# A nanobody against a NinX family phage protein

The target is a NinX family phage protein from Providencia, possibly just one domain of it. The site is mostly loops and short strands, mixing aromatic and aliphatic side chains with charged ones.

Target sequence: MMITVRARELRGKALDWAVIEANGESHREDAYRKHYSEQWEHCGELLEKYCIELSIYEDFYSATRVSTSPRDDSDYPIGHGSNYREAICRFVVLYQLGEEVQIPASLQES

Starting nanobody: QVQLVESGGGLVQAEGSLRLSCLVSGDISSASVEGWYRQAPGKQREFVARITSRGSTKYADSVRGRFTISKDNSKKTLYLQMGSLQPEDTAVYYCRLESYYVYWGQGTQVTVSS

Predicted structure:
Amino acid sequence: MMITVRARELRGKALDWAVIEANGESHREDAYRKHYSEQWEHCGELLEKYCIELSIYEDFYSATRVSTSPRDDSDYPIGHGSNYREAICRFVVLYQLGEEVQIPASLQES
Amino acid sequence: QVQLVESGGGLVQAEGSLRLSCLVSGDISSASVEGWYRQAPGKQREFVARITSRGSTKYADSVRGRFTISKDNSKKTLYLQMGSLQPEDTAVYYCRLESYYVYWGQGTQVTVSS
């Protein structure tokens, strides 16, 4: 059973699952081995793939796409998190899937 | 839906002062960052100052001590108080908001004559 959740509220396993979907990996046999929000080994691949710029402000972290062209304006979403990995993962989900995403109800955190 | 409207630019003599304003409308995140950038003719857009939702400020070295960023949450307005202006400060000044997305204003021209 699938439920609709806000991308900006995803955490933990639900967030990791959504990143796998966003990254186009849901059909791969080894996709479930990725723990994007928990391990830099996995999360780090996203930085280069999506050209992500990272910032820290007091007690929150931001991730968004850096422009690779001379154009100055940007309509990229900003992923916010309590750490860099969470911000990166939320950015990827927002960028690829949008503000609301569907996840298996079994991944909803209690 | 978010809009940023700058005002307060103009022509000013060296050593003069100006105050720029940026009216922020629309729904913004509680984890937001508001700032000013500037772009002189033929140069890249550069950072000037920013202020976080909690009031922490940062300034470019070239303006520290001369410029002051502040905001009035009740008026949803970001300010840049510019003092001791020099011809090198001549540029189009842009308001920037980091909220759910990155937003830019249209810019306001500041010209400092010698």

Nanobody residues are numbered sequentially along the chain. Every structure and every effect on binding here is computed rather than measured. Each round makes two substitutions in the reference, the best design so far, and is judged against it.

## The CDR loops and the target's aromatic surface

Round 1 puts threonine in place of the binder's Ala31 (CDR1) and isoleucine in place of Arg50 (CDR2). These rest on the target's Phe60 and Tyr57, respectively. Honestly, the mutant looks like a step backward in predicted binding. It has no reliable placement on the target, so its contacts cannot explain why, and the starting design remains the reference.

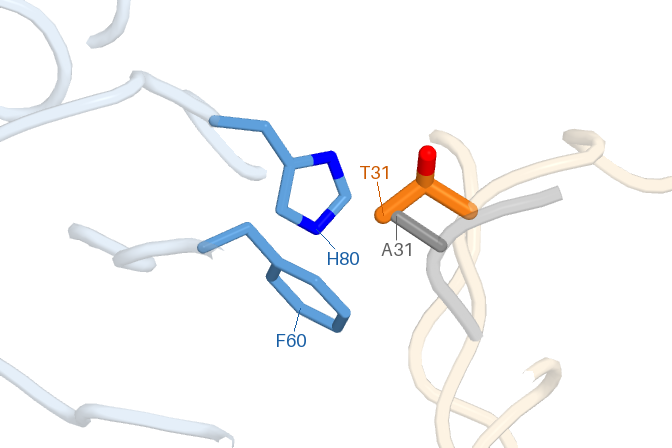
Threonine in place of Ala31 near the target's Phe60 and His80, with the old side chain gray, the new one orange and target residues blue. The close-ups each come from a single predicted structure, whose polar contacts are dashed; only those that persist from model to model count as bonds in the text.

Round 2 tries arginine in place of Tyr100 and phenylalanine in place of Tyr101, both in CDR3. Tyr100 lies against the target's Arg8 and makes backbone hydrogen bonds with Arg8 and Ile78; Tyr101 covers the target's Tyr76 and Pro77 and hydrogen-bonds to its Glu99. With these engineered in, the target is predicted to find the binder a far looser partner. No dependable complex emerges, though putting a positive charge beside Arg8 is a plausible liability.

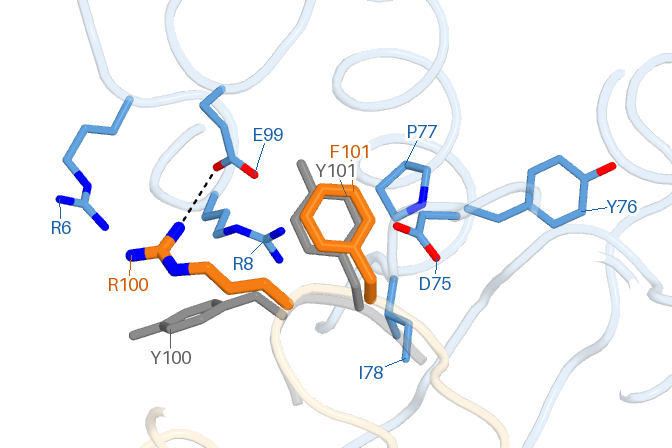
Arginine in place of Tyr100 and phenylalanine in place of Tyr101, with the target's Arg8, Tyr76, Pro77 and Glu99.

In round 3, the binder has glutamate in place of Thr52 and histidine in place of Glu98. Thr52 contacts the target's Tyr57 and hydrogen-bonds to Glu58, while Glu98 hydrogen-bonds to Tyr57 and touches Ile78. Given these substitutions, the binder is predicted to bind worse. The docking is uncertain, but swapping a hydroxyl for a carboxylate beside the target's Glu58 could turn attraction into repulsion.

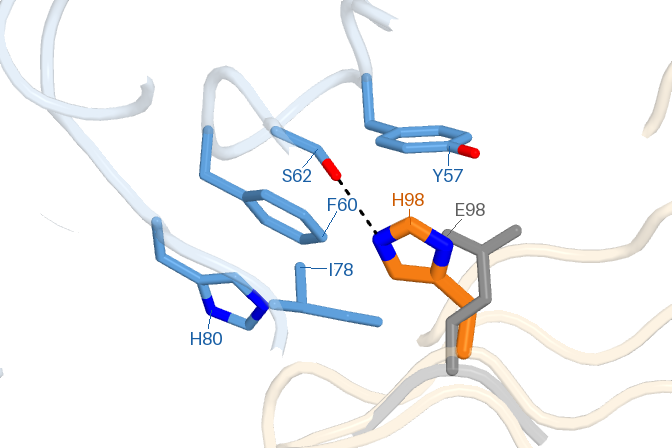
Histidine in place of Glu98, with the target's Tyr57, Ser62 and Ile78.

## The acidic turn and the CDR3 contact strip

Round 4 brings isoleucine in place of Arg54 and leucine in place of Tyr100. Arg54 lies along the target's Glu58 and forms a salt bridge with Asp59; Tyr100 meets its Arg8 and Ile78. Due to this pair, the predicted interaction is undermined. There is no trustworthy geometry to inspect, although these aliphatic residues supply neither the old charge nor the ring.

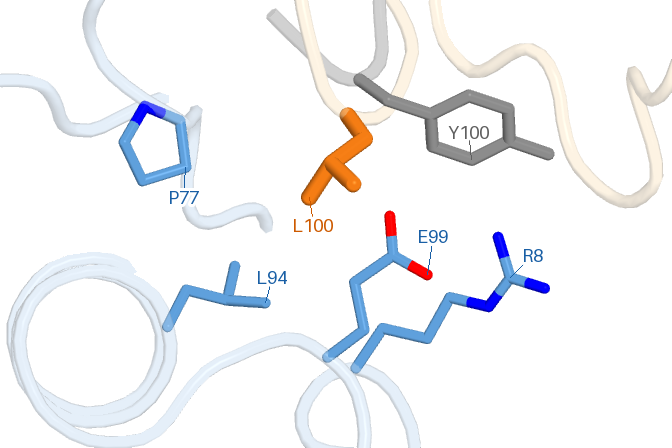
Leucine in place of Tyr100, with the target's Arg8, Pro77, Leu94 and Glu99.

Round 5 uses leucine in place of Arg54, the partner of the target's Asp59, and valine in place of Tyr101, which covers its Tyr76 and Pro77. This mutant looks like a long step backward in modelled binding. Its position is unresolved, but valine offers much less surface than a ring, and losing the salt bridge may add to the cost.

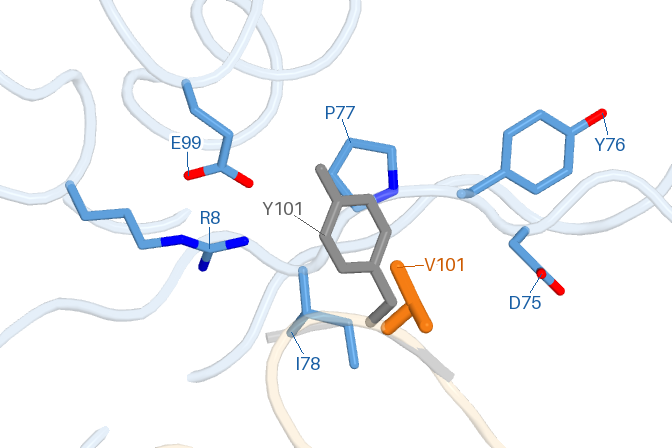
Valine in place of Tyr101, with the target's Tyr76, Pro77 and Glu99.

Round 6 has phenylalanine in place of Val33 and serine in place of Thr52. Both original residues touch the target's Tyr57, and Thr52 also bonds to Glu58. The target is expected to find this binder a looser partner. With no convincing fit, I can only suggest that phenylalanine crowds Tyr57 or that threonine's methyl group is missed.

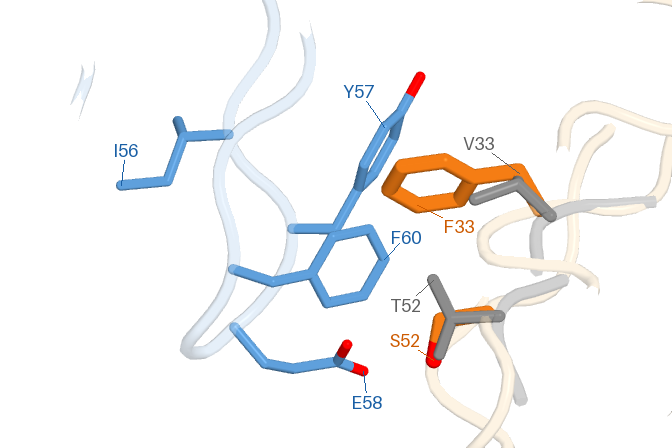
Phenylalanine in place of Val33 and serine in place of Thr52, laid onto the reference pose near the target's Tyr57, Glu58 and Phe60.

Round 7 introduces threonine in place of Ser29, which only grazes the target's His80, and methionine in place of Glu98, which meets its Tyr57 and Ile78. So changed, the binder is expected to bind worse. The arrangement is again doubtful. With round 3, this hints that position 98 prefers an acid, though neither round isolates it.

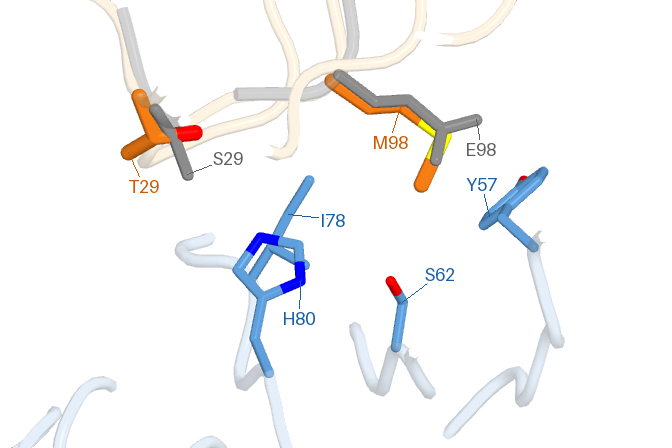
Methionine in place of Glu98 and threonine in place of Ser29, with the target's Tyr57, Ile78 and His80.

## Around the target's Phe60, His80 and Pro77

Round 8 sets aspartate in place of Ala31, on the target's Phe60, and tyrosine in place of the binder's Ser99, which skims Ile78 and His80. The predicted interaction is essentially undisturbed, and the reference stands. Asp31 still meets Phe60, and Tyr99 remains peripheral. The binder's Glu98 settles against Tyr57 and bonds to Ser62, and Tyr100 bonds to Arg6, while Tyr101 loses its bond to the target's Glu99. Gains and losses may simply cancel.

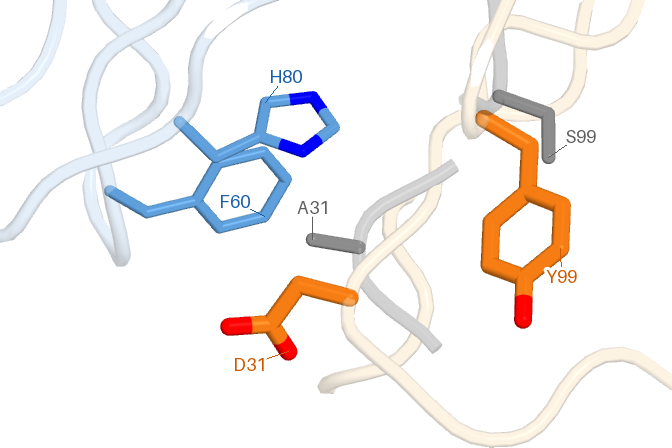
Aspartate in place of Ala31 and tyrosine in place of Ser99, with the target's Phe60 and His80.

Round 9 tests leucine in place of the binder's lightly engaged Ser99 and arginine in place of Tyr101, the ring on the target's Tyr76 and Pro77. Honestly, the prediction looks like a large step backward, with no credible binding mode. Since position 99 has just accepted something bulkier, I suspect the lost ring more.

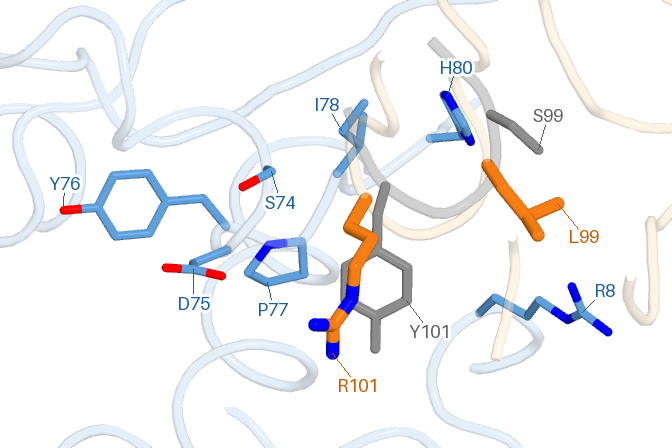
Arginine in place of Tyr101 and leucine in place of Ser99, with the target's Tyr76, Pro77, Ile78 and His80.

Round 10 combines tyrosine in place of Arg54 with phenylalanine in place of Tyr101. The old residues pair with the target's Asp59 and Glu99, respectively, and Tyr101 also covers Tyr76 and Pro77. The target is predicted to find this a roughly unchanged partner, so the reference stays. Tyr54 rests on Asp59 and Phe60, and Phe101 on Asp75, Tyr76 and Pro77. Elsewhere the binder's Ala31 reaches His80, Thr52 bonds to Asp59 and Glu98 leans on Tyr57.

New contacts may offset the missing salt bridge. At position 101, the ring appears to matter more than the hydroxyl, which casts more suspicion on Arg100 in round 2.

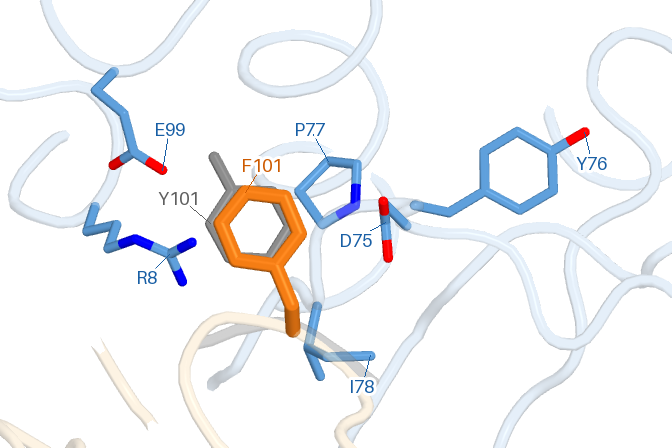
Phenylalanine in place of Tyr101, with the target's Asp75, Tyr76, Pro77 and Glu99.

Round 11 places leucine in place of Ala31, which touches the target's Phe60, and aspartate in place of Glu98, which contacts its Tyr57 and Ile78. Given these, the binder is predicted to bind better, and it becomes the reference. Leu31 spans Phe60 and His80. Asp98 keeps the Ile78 contact but drops the hydrogen bond to Tyr57, and the binder's Ser56 eases off Glu58. Leucine filling space between two rings is an attractive explanation, though the shorter acid could also contribute.

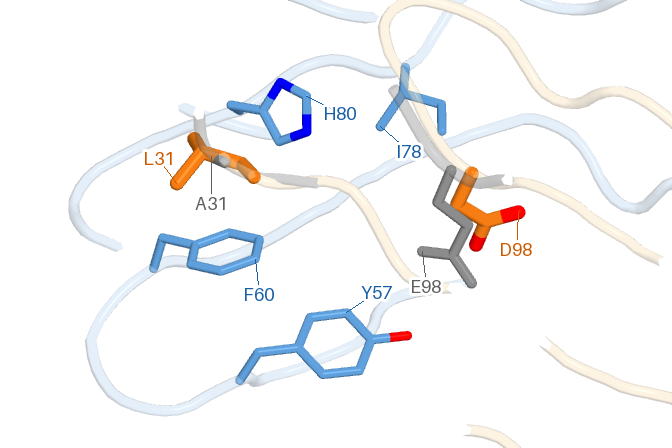
Aspartate in place of Glu98 and leucine in place of Ala31, with the target's Tyr57, Phe60, Ile78 and His80.

## The polar margins

Round 12 takes threonine in place of Ser56 and aspartate in place of the binder's Ser99. The first serine now hardly reaches the target's Glu58, and the second just brushes Ile78 and His80. Due to these substitutions, the modelled interaction is reinforced, and both are carried forward. Thr56 hydrogen-bonds to Glu58, and Asp99 makes a hydrogen bond with His80 involving the backbone. Either could help secure the edge, and threonine's branching may hold its hydroxyl in position.

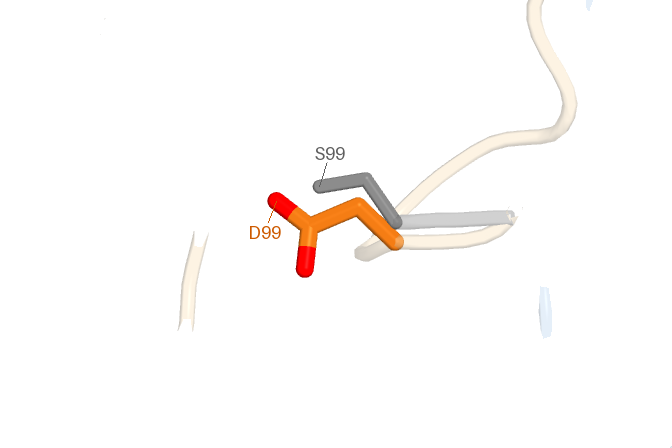
Aspartate in place of the binder's Ser99, with no target residue near enough to be drawn.

Round 13 tries leucine in place of Thr56, now bonded to the target's Glu58, and arginine in place of Tyr100, which lies against its Arg8. The mutant looks like a step backward in predicted affinity. Leu56 touches Glu58 without bonding to it, and Thr52 loses its bond there too. Arg100 keeps the backbone bonds and gains a salt bridge to the target's Glu99, but sits close to Arg8. Repulsion and the lost bonds probably outweigh that gain.

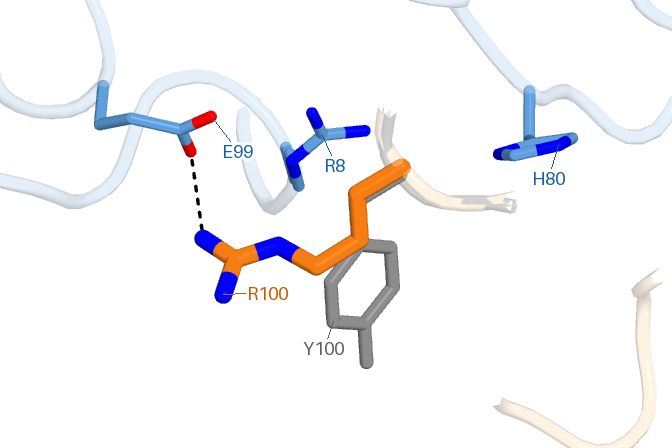
Arginine in place of Tyr100, with the target's Arg8, His80 and Glu99.

Round 14 has leucine in place of Ile28, which has no consistent target contact, and lysine in place of Arg54, which meets the target's Glu58 and Asp59. The target is predicted to find this a tighter partner, and it becomes the reference. Leu28 stays out of steady contact, while Lys54 keeps both the packing and the salt bridge. The contacts do not explain the gain.

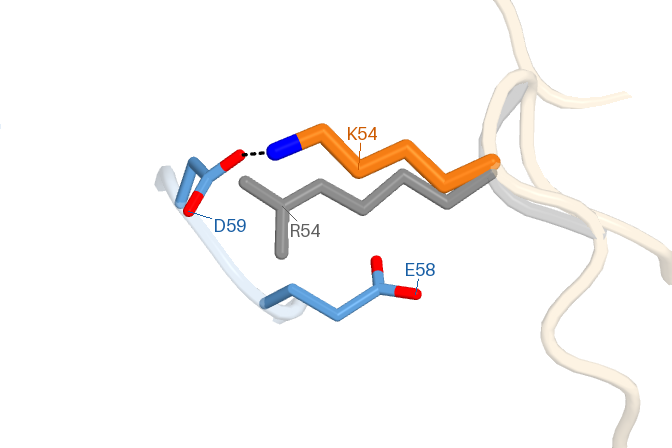
Lysine in place of Arg54, with the target's Glu58 and Asp59.

## CDR3 and the contact with the target's Tyr57

Round 15 puts valine in place of Arg96, which forms a salt bridge with the target's Glu53, and glutamate in place of Tyr100, beside its Arg8. With these, the binder is expected to bind far worse, and no firm placement results. Glutamate might seem to suit Arg8, but it removes a ring and extends the run of acids at Asp98 and Asp99. The lost salt bridge could equally be responsible.

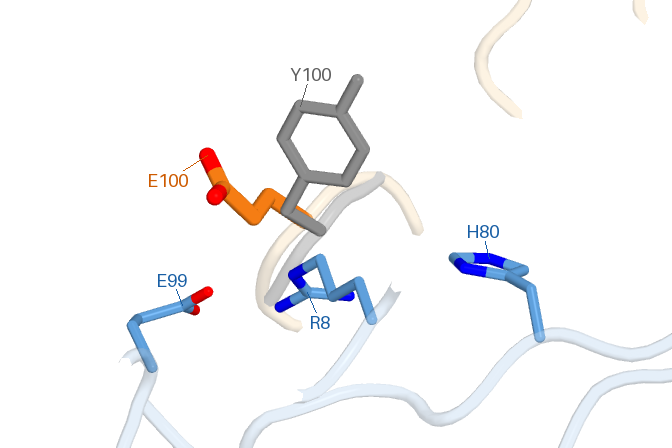
Glutamate in place of Tyr100, laid onto the reference pose with the target's Arg8, His80 and Glu99.

Round 16 uses isoleucine in place of Val33, on the target's Tyr57, and asparagine in place of Tyr101, on its Tyr76, Pro77 and Glu99. The predicted interaction is severely undermined. Ile33 adds a contact with Phe60, and the binder's Trp104 reaches Asp73, but Thr52 loses its Tyr57 contact and Glu58 bond. Asn101 touches Asp75, Tyr76 and Pro77 while losing the target's Glu99. I infer that a small amide covers this patch poorly, and isoleucine may also displace CDR2.

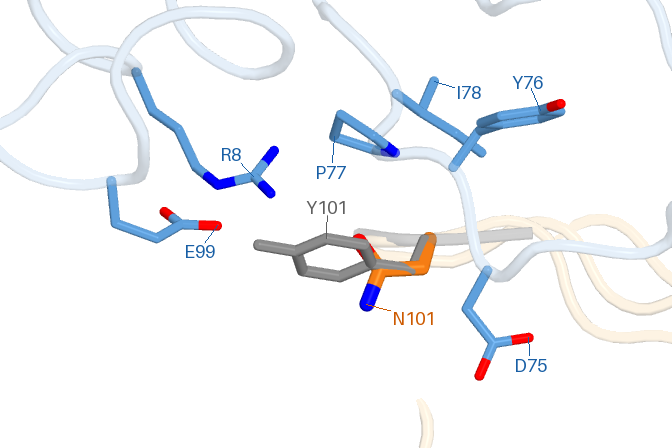
Asparagine in place of Tyr101, with the target's Asp75, Tyr76, Pro77 and Glu99.

Round 17 brings lysine in place of Val33, against the target's Tyr57, and asparagine in place of Asp98, against its Ile78. Honestly, this looks like a major step backward in computed binding. The complex is too uncertain to read. Lysine may fit poorly where compact valine sits, and position 98 again loses its acid.

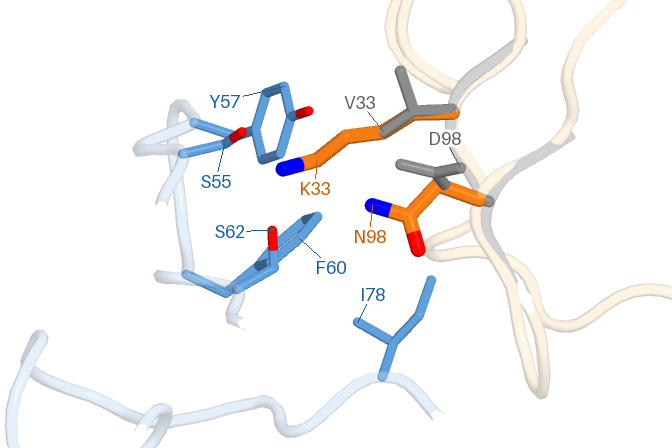
Asparagine in place of Asp98 and lysine in place of Val33, laid onto the reference pose with the target's Tyr57, Phe60 and Ile78.

## The whole interface

The best design comes from round 14 and carries Leu28, Leu31, Lys54, Thr56, Asp98 and Asp99. It is predicted to bind far better than the start, with a confidently modelled interface.

Final sequence: QVQLVESGGGLVQAEGSLRLSCLVSGDLSSLSVEGWYRQAPGKQREFVARITSKGTTKYADSVRGRFTISKDNSKKTLYLQMGSLQPEDTAVYYCRLDDYYVYWGQGTQVTVSS

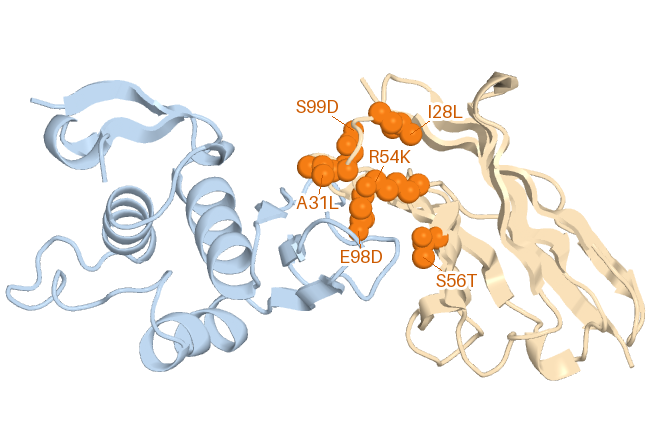
The final complex, with the target pale blue, the binder pale orange and the side chains that differ from the start as orange spheres.

The predictions favor a CDR3 whose backbone pairs with the target, through Tyr100 to Ile78 and Val102 to Tyr76. They favor tyrosine at position 100 against Arg8, an aromatic ring at 101 over Tyr76 and Pro77, aspartate at 98 beside Ile78, and Arg96 opposite Glu53. The binder's Asp99 is less certain, since its bond to His80 is not evident in the final model. From the framework, Gln39 meets the target's Pro70 and Arg45 its Ser67, though neither is tested.

In CDR1 and CDR2, the predictions favor Leu31 across the target's Phe60 and His80, compact Val33 with Arg50 on Tyr57, threonine hydroxyls at 52 and 56 for Glu58, and Lys54 for Asp59. They disfavor nonaromatic residues at 100 or 101, larger ones at 33, aliphatic ones at 54, and loss of the acid at 98. Because every substitution comes paired with another, each of these preferences remains an inference.